A methionine among a cluster of aromatic side chains marked the site on this target, a DUF995 domain-containing protein from Alphaproteobacteria. The binder was a nanobody, numbered here sequentially along its chain. Nothing was measured in a lab: structures and outcomes alike were computed.

Target: MHLRLAAAALFLALPAFAQDLATGDTLKAAIADKTVQGSMIESGAYTEFYAADGTIKGDGYTGTWAVEGDQMCFDYGEGANCWSVRLEGDTVTWVKDGKDDGTGTLIPGNVNNY

Starting nanobody: QVKLQESGGGLVQPGESLTLSCAVSVRTFSLYSMGWYRQAPGKQREMVASISILGSTDYLDSVKGRFTVSRDNTKNTVKLQMNSLKPEDTAIYYCNADGVGVSGARDYWGQGTQVTVSS

Predicted starting complex, target first:
Amino acid sequence: MHLRLAAAALFLALPAFAQDLATGDTLKAAIADKTVQGSMIESGAYTEFYAADGTIKGDGYTGTWAVEGDQMCFDYGEGANCWSVRLEGDTVTWVKDGKDDGTGTLIPGNVNNY
Amino acid sequence: QVKLQESGGGLVQPGESLTLSCAVSVRTFSLYSMGWYRQAPGKQREMVASISILGSTDYLDSVKGRFTVSRDNTKNTVKLQMNSLKPEDTAIYYCNADGVGVSGARDYWGQGTQVTVSS
């Protein structure tokens, strides 16, 4: 009888990981017409505007974005590259291969006029 | 696939100059920030020079005034002019490319080129 109570605790840990990533419709709604200002672990600071029409606007450059399945995909001319996204309030986390690659803060509008 | 290939390393005497070059195989080179890093035996890799997509440069304090980074977006190359070389500049020099925005999560490295300044 005492051994069965210890096994129930393991079941409660698994669902938390599955709930962290945004679905495609939620992701598209959160990202469209927002500036994201953040930092990638390997490359450092970035700021981009994600127009609802699928345009990325940066400081002196452009690209395209799209939601494909439950991922946000970025293309700056080298082909699409996609991340899963964790949304926590105004914070986005870019997730790939089980790793957090970077973060950003969602700010409504094209705040830098890129 | 982004490929980076360094050239121009070699053996020189103190006070001499070398020019390192990095050829970058990409379609949109102007959207990559470029850097030169070095690693001496038993040391951690350190940034030596960088040049942004807008041409802004930054340097390791110990090489300022001696090293100059430049880029040619028409030839997809980045160069490091190294003047007044010292024995402490001896290292493997690596070219690095970082994409803009979220794509910068995956930076790219060359295989390295050896620079040896005799003592």
């Amino acid at each position: 009888m005492h051994l069965r109570l210890a096994a129930a605790a393991l079941f409660l840990a698994l669902p938390a990981f599955a709930q962290d990533l945004a679905t495609g419709d939620t992701l598209k709604a959160a990202i469209a017409d927002k500036t994201v200002q953040g930092s990638m672990i390997e490359s450092g600071a970035y700021t981009e505007f994600y127009a609802a029409d699928g345009t990325i606007k940066g400081d002196g450059y452009t690209g395209t974005w799209a939601v494909e399945g439950d991922q946000m995909c970025f293309d700056y001319g080298e082909g699409a590259n996609c991340w899963s996204v964790r949304l926590e309030g105004d914070t986005v986390t870019w997730v790939k291969d089980g790793k957090d690659d970077g973060t950003g803060t969602l700010i409504p509008g094209n705040v830098n006029n890129y | 696939q982004v490929k980076l290939q360094e050239s121009g390393g070699g053996l020189v005497q103190p006070g001499e100059s070398l020019t390192l070059s990095c050829a970058v195989s990409v379609r949109t080179f102007s959207l990559y920030s470029m850097g030169w890093y070095r690693q001496a035996p038993g040391k951690q890799r350190e940034m030596v020079a960088s040049i942004s997509i807008l041409g802004s440069t930054d340097y390791l304090d110990s090489v300022k005034g001696r090293f100059t980074v430049s880029r040619d977006n028409t030839k997809n190359t980045v160069k490091l002019q190294m003047n007044s070389l010292k024995p402490e500049d001896t290292a493997i020099y690596y070219c690095n490319a970082d994409g803009v925005g979220v794509s910068g999560a995956r930076d790219y490295w060359g295989q390295g080129t050896q620079v040896t300044v005799s003592s």

The nanobody's CDR3 lay against the target's Met40 and its aromatic neighbors, while CDR1 met the loop carrying the target's Glu78. Each candidate was compared with the reference, the best design up to that point.

## Candidate 1

With lysine in place of Arg27 (CDR1) and asparagine in place of Val100 (CDR3), predicted binding was far inferior to the starting reference. No reliable complex emerged. Arg27 had touched the target's Glu78, and Val100 its Tyr61 and Tyr76. Polar asparagine may have suited those rings poorly, though neither mutation was isolated.

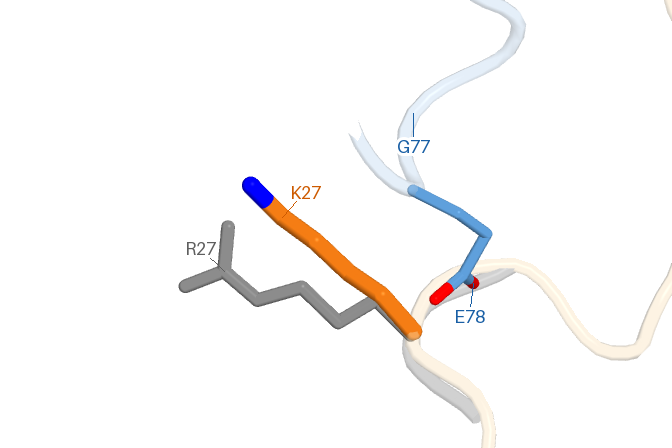
Lysine in place of Arg27, overlaid on the earlier pose near target Gly77 and Glu78, with the old side chain gray, the new orange and the target blue. Only one of the repeated predictions is pictured each time, with dashes for its possible hydrogen bonds; some don't hold up in repeat predictions, and the text doesn't count them.

## Candidate 2

Glycine in place of Tyr32 (CDR1) plus phenylalanine in place of Leu54 (CDR2) was computed to be strongly unfavorable. The original residues had only grazed the target's Glu78 and Asp59, respectively, which hardly explained why the pair could not be placed with confidence.

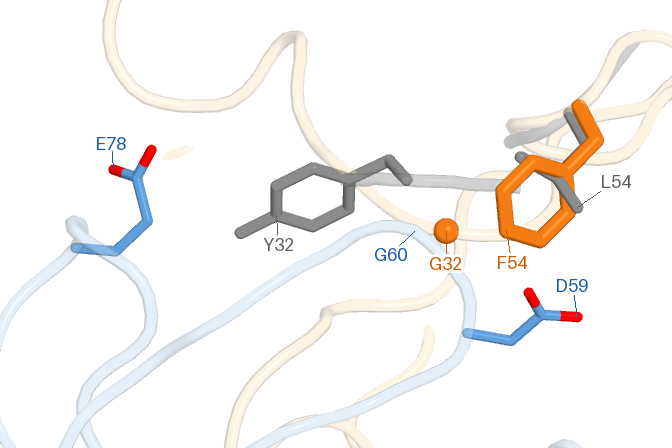
Glycine at 32 and phenylalanine at 54, overlaid on the earlier pose near target Asp59, Gly60 and Glu78.

## Candidate 3

Proline in place of Asp107 (CDR3) appeared greatly beneficial to predicted binding and became the reference. Aspartate had put a negative charge beside the target's Glu42, whereas proline packed against that residue. Relieving the repulsion probably helped, and the ring may also have steadied CDR3.

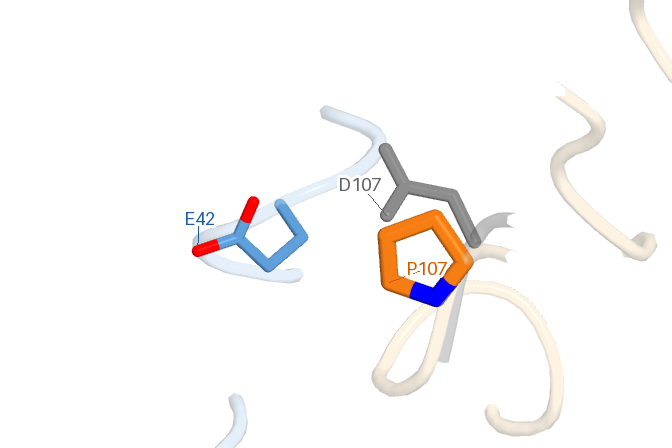
Proline in place of Asp107, with target Glu42.

## Candidate 4

With aspartate in place of Arg27, predicted affinity stayed about where it was, as did the reference. Despite bringing like charges together, the binder kept its backbone hydrogen bond to the target's Glu78, suggesting that the main chain mattered more here.

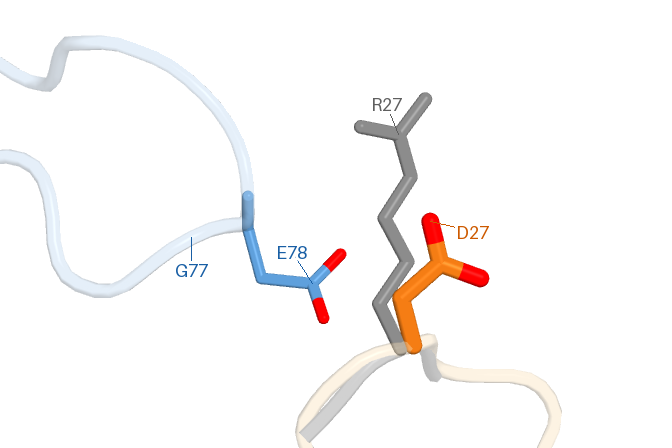
Aspartate in place of Arg27, with target Gly77 and Glu78.

## Candidate 5

Histidine in place of Val26 (CDR1) was expected to come out behind the reference. It packed against the target's Glu78, which valine had only brushed, but the binder's Arg27 lost its packing and backbone hydrogen bond there, apparently a poor trade.

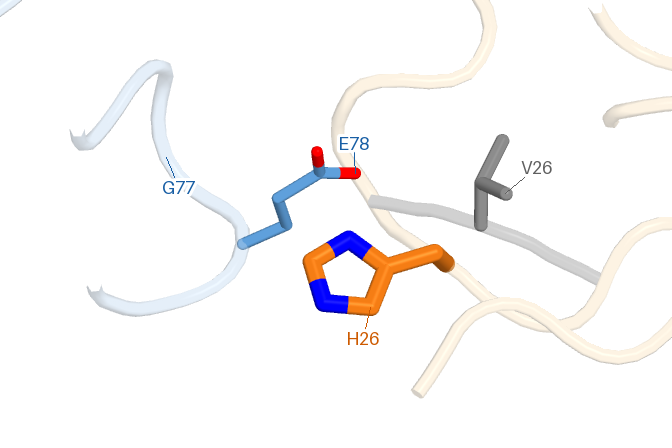
Histidine in place of Val26, with target Gly77 and Glu78.

## Candidate 6

Set against the reference, tryptophan in place of Val102 (CDR3) gave far inferior predicted binding. It kept valine's contacts with the target's Met40, Tyr46, Phe74, Trp83 and Trp94, and added hydrogen bonds to Glu48 and Tyr50. However, the binder's Asp98 and Gly104 both lost the target's Ser43, so the bulky ring probably displaced the loop.

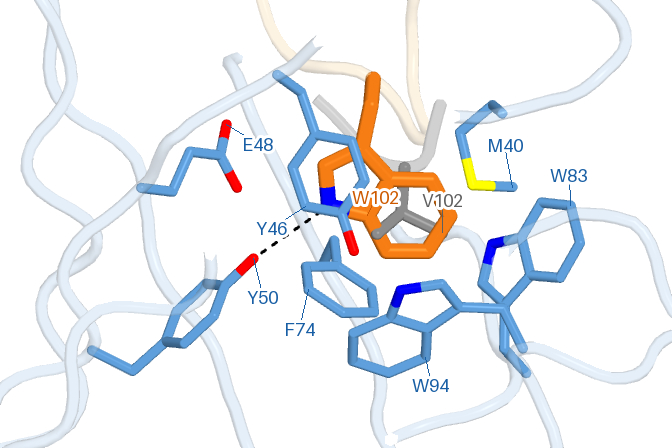
Tryptophan in place of Val102, with target Met40, Glu48, Tyr50 and surrounding aromatics.

## Candidate 7

Leucine in place of Val102 plus histidine in place of Arg106 (CDR3) had no clear computed effect and was not kept. Leucine held most of valine's hydrophobic contacts and made a backbone hydrogen bond to the target's Tyr76. Histidine gave up arginine's salt bridges to the target's Asp97 and Asp101, which therefore seemed dispensable, though the mutations could have offset each other.

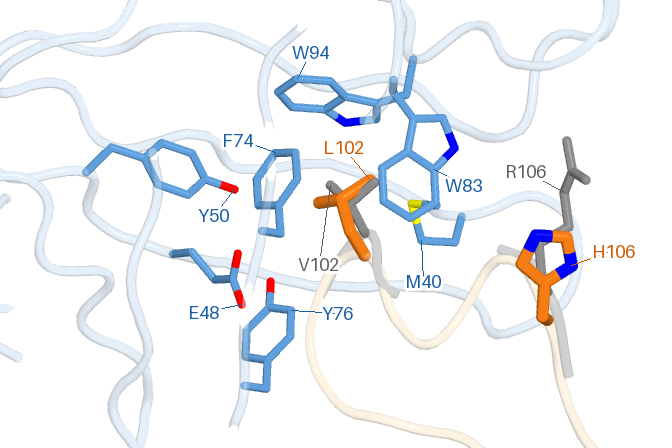
Leucine at 102 and histidine at 106, with target residues including Met40, Tyr76 and Trp83.

## Candidate 8

Serine in place of Gly104 (CDR3) appeared beneficial to modelled binding and was carried forward. The backbone hydrogen bond to the target's Ser43 remained, while the binder's Asp98 gained a hydrogen bond to that serine and Val102 a backbone one to the target's Tyr76. Being less flexible than glycine, serine may have settled the loop.

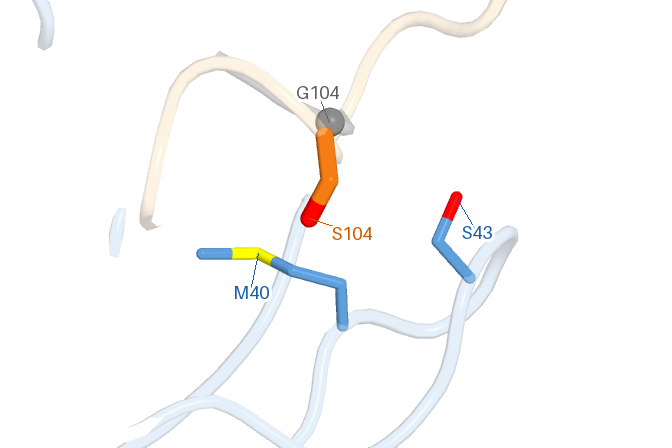
Serine in place of Gly104, with target Met40 and Ser43.

## Candidate 9

With tyrosine in place of Arg106, predicted affinity held steady, so arginine stayed. Tyrosine packed on the target's Trp83, Lys96 and Asp101 and hydrogen-bonded to the last, plausibly making up for the lost salt bridges.

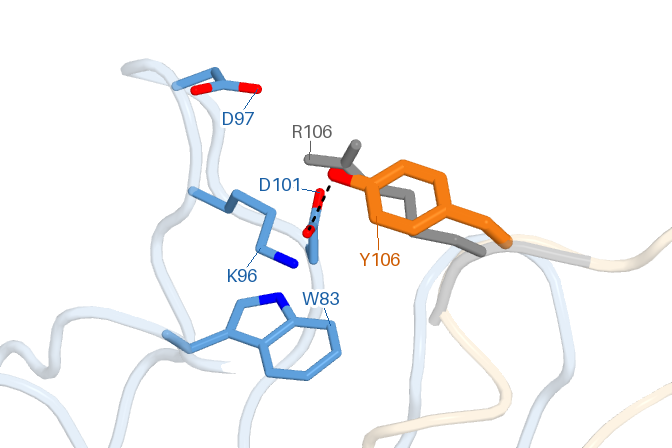
Tyrosine in place of Arg106, with target Trp83, Lys96, Asp97 and Asp101.

## Candidate 10

Leucine in place of Thr28 (CDR1) was predicted to trail the reference. It kept the backbone hydrogen bond to the target's Glu78 and added packing there and on Gly77. Meanwhile the binder's Ser104 lost the target's Ser43, and Ala105 lost Met40 and Trp83, as though extra bulk in CDR1 had shifted CDR3.

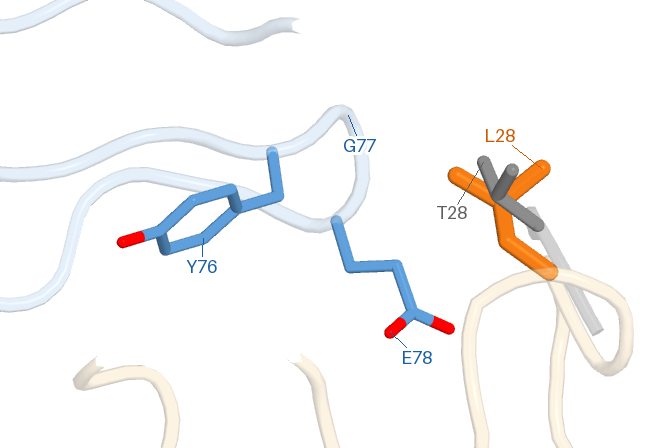
Leucine in place of Thr28, with target Tyr76, Gly77 and Glu78.

## Candidate 11

Arginine in place of Val26 with tryptophan in place of Leu31 (CDR1) was far inferior to the reference in predicted binding. Valine had rested on the target's Glu78 and leucine on its Tyr76. Either larger residue might have crowded that loop, but there was no trustworthy structure to check.

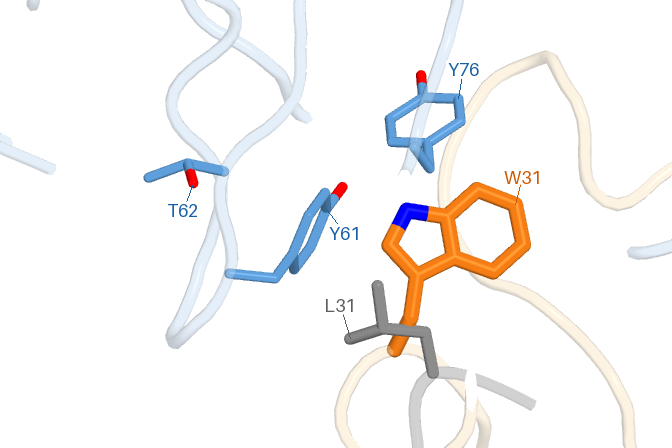
Tryptophan in place of Leu31, with target Tyr61, Thr62 and Tyr76.

## Candidate 12

Proline in place of Val102 was strongly unfavorable in the prediction. It still touched the target's hydrophobic cluster but lost Trp83 and the backbone hydrogen bond to Tyr76, and the binder's Arg106 let go of the target's Lys96 and Asp97. Proline, rigid and lacking a backbone NH, probably distorted the loop.

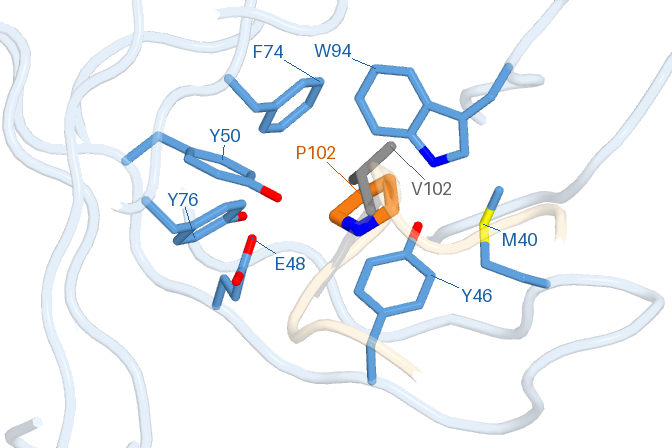
Proline in place of Val102, with target residues including Met40, Phe74, Tyr76 and Trp94.

## Candidate 13

Glycine in place of Asp98 (CDR3) appeared highly detrimental to predicted binding, leaving no dependable pose. Aspartate had hydrogen-bonded to the target's Ser43, but glycine may also have made the base of CDR3 too floppy.

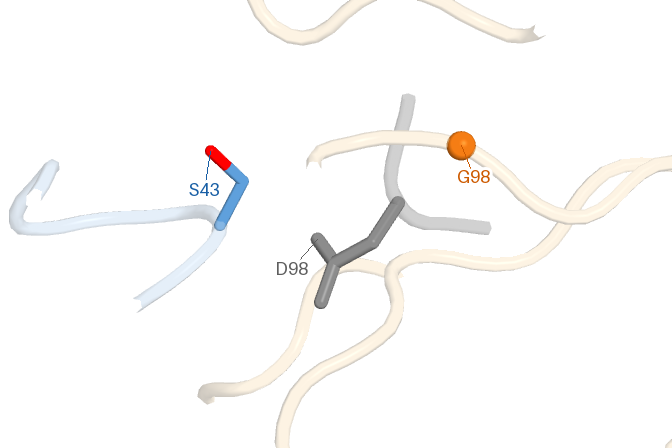
Glycine in place of Asp98, with target Ser43.

## Candidate 14

With phenylalanine in place of Tyr32 and valine in place of Asp98, predicted affinity rose, and both entered the reference. Phenylalanine packed on the target's Glu78 as tyrosine had. Valine scarcely reached the target's Ser43, but the binder's Ser104 gained a second hydrogen bond to it. Aspartate's bond was evidently replaceable, though neither mutation could be credited alone.

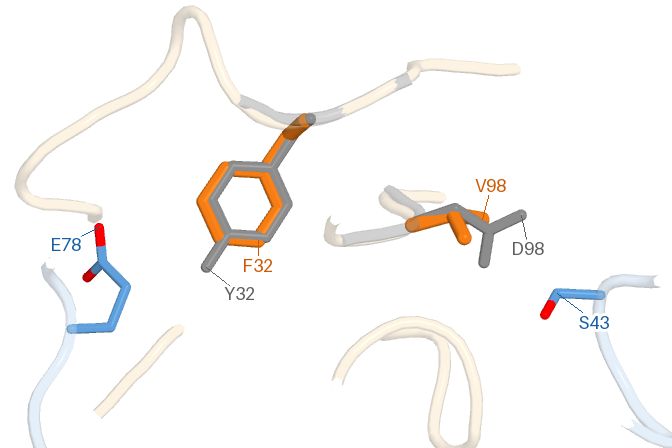
Phenylalanine at 32 and valine at 98, with target Ser43 and Glu78.

## Candidate 15

Isoleucine in place of Pro107 was expected to finish far behind the reference. It also packed on the target's Glu42, but the binder's Gly101 lost its backbone hydrogen bond to the target's Tyr61, and CDR1's contacts rearranged. Proline thus seemed to supply loop shape as well as neutrality.

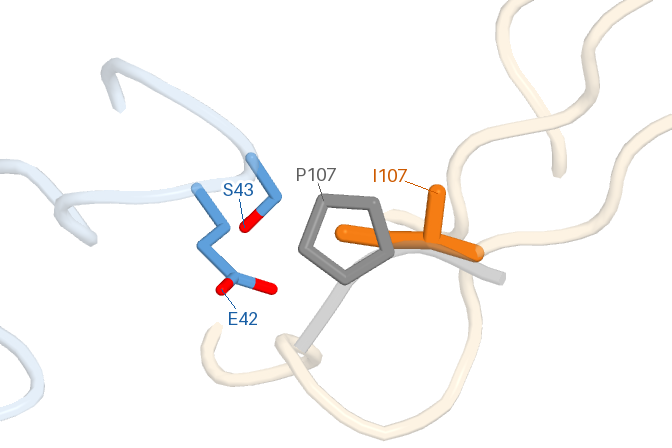
Isoleucine in place of Pro107, with target Glu42 and Ser43.

## Candidate 16

Leucine in place of Val102, this time alone, gave predicted binding inferior to the reference. It kept valine's contacts and added the target's Tyr46, but the binder's Gly101 and Ser104 lost their hydrogen bonds to the target's Tyr61 and Ser43. The extra length, tolerated earlier alongside His106, apparently unseated this version of the loop.

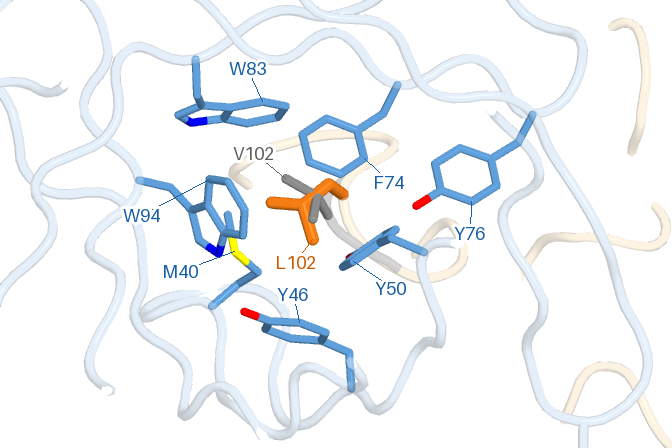
Leucine in place of Val102, with target Met40, Tyr46 and neighboring aromatics.

## What the predictions favored

Candidate 14 was the best overall, carrying Phe32, Val98, Ser104 and Pro107. Its interface was modelled confidently, and its predicted binding far exceeded the starting design's.

Final nanobody: QVKLQESGGGLVQPGESLTLSCAVSVRTFSLFSMGWYRQAPGKQREMVASISILGSTDYLDSVKGRFTVSRDNTKNTVKLQMNSLKPEDTAIYYCNAVGVGVSSARPYWGQGTQVTVSS

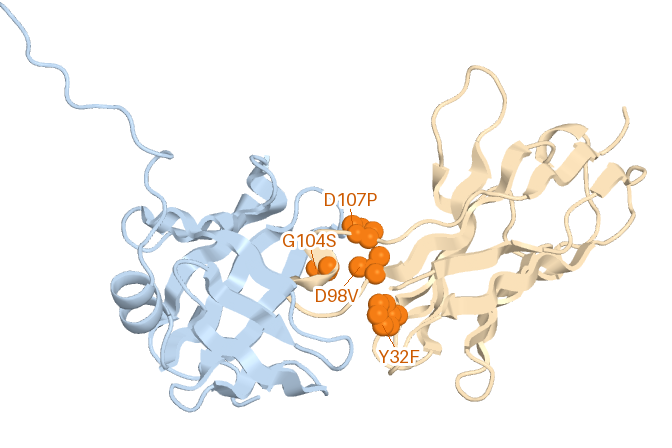
The final complex, target pale blue and binder pale orange, with side chains that differ from the start as orange spheres.

The predictions favored a compact hydrophobic residue, valine, at binder position 102, against the target's Met40, Phe74, Trp83 and Trp94. Around it, the best design set Val100 on the target's Tyr61 and Tyr76, a small polar Ser104 on its Ser43, and a rigid, uncharged Pro107 beside its Glu42. CDR1 held the target's Glu78 through backbone hydrogen bonds and packing, while positions 27 and 106 did not need a positive charge.

The things to avoid were bulk or proline at 102, aspartate or isoleucine at 107, glycine at 98, and the larger side chains tried at 26 and 28. Added contacts tended not to pay when they cost the binder its hydrogen bonds to the target's Ser43, Tyr61 or Glu78.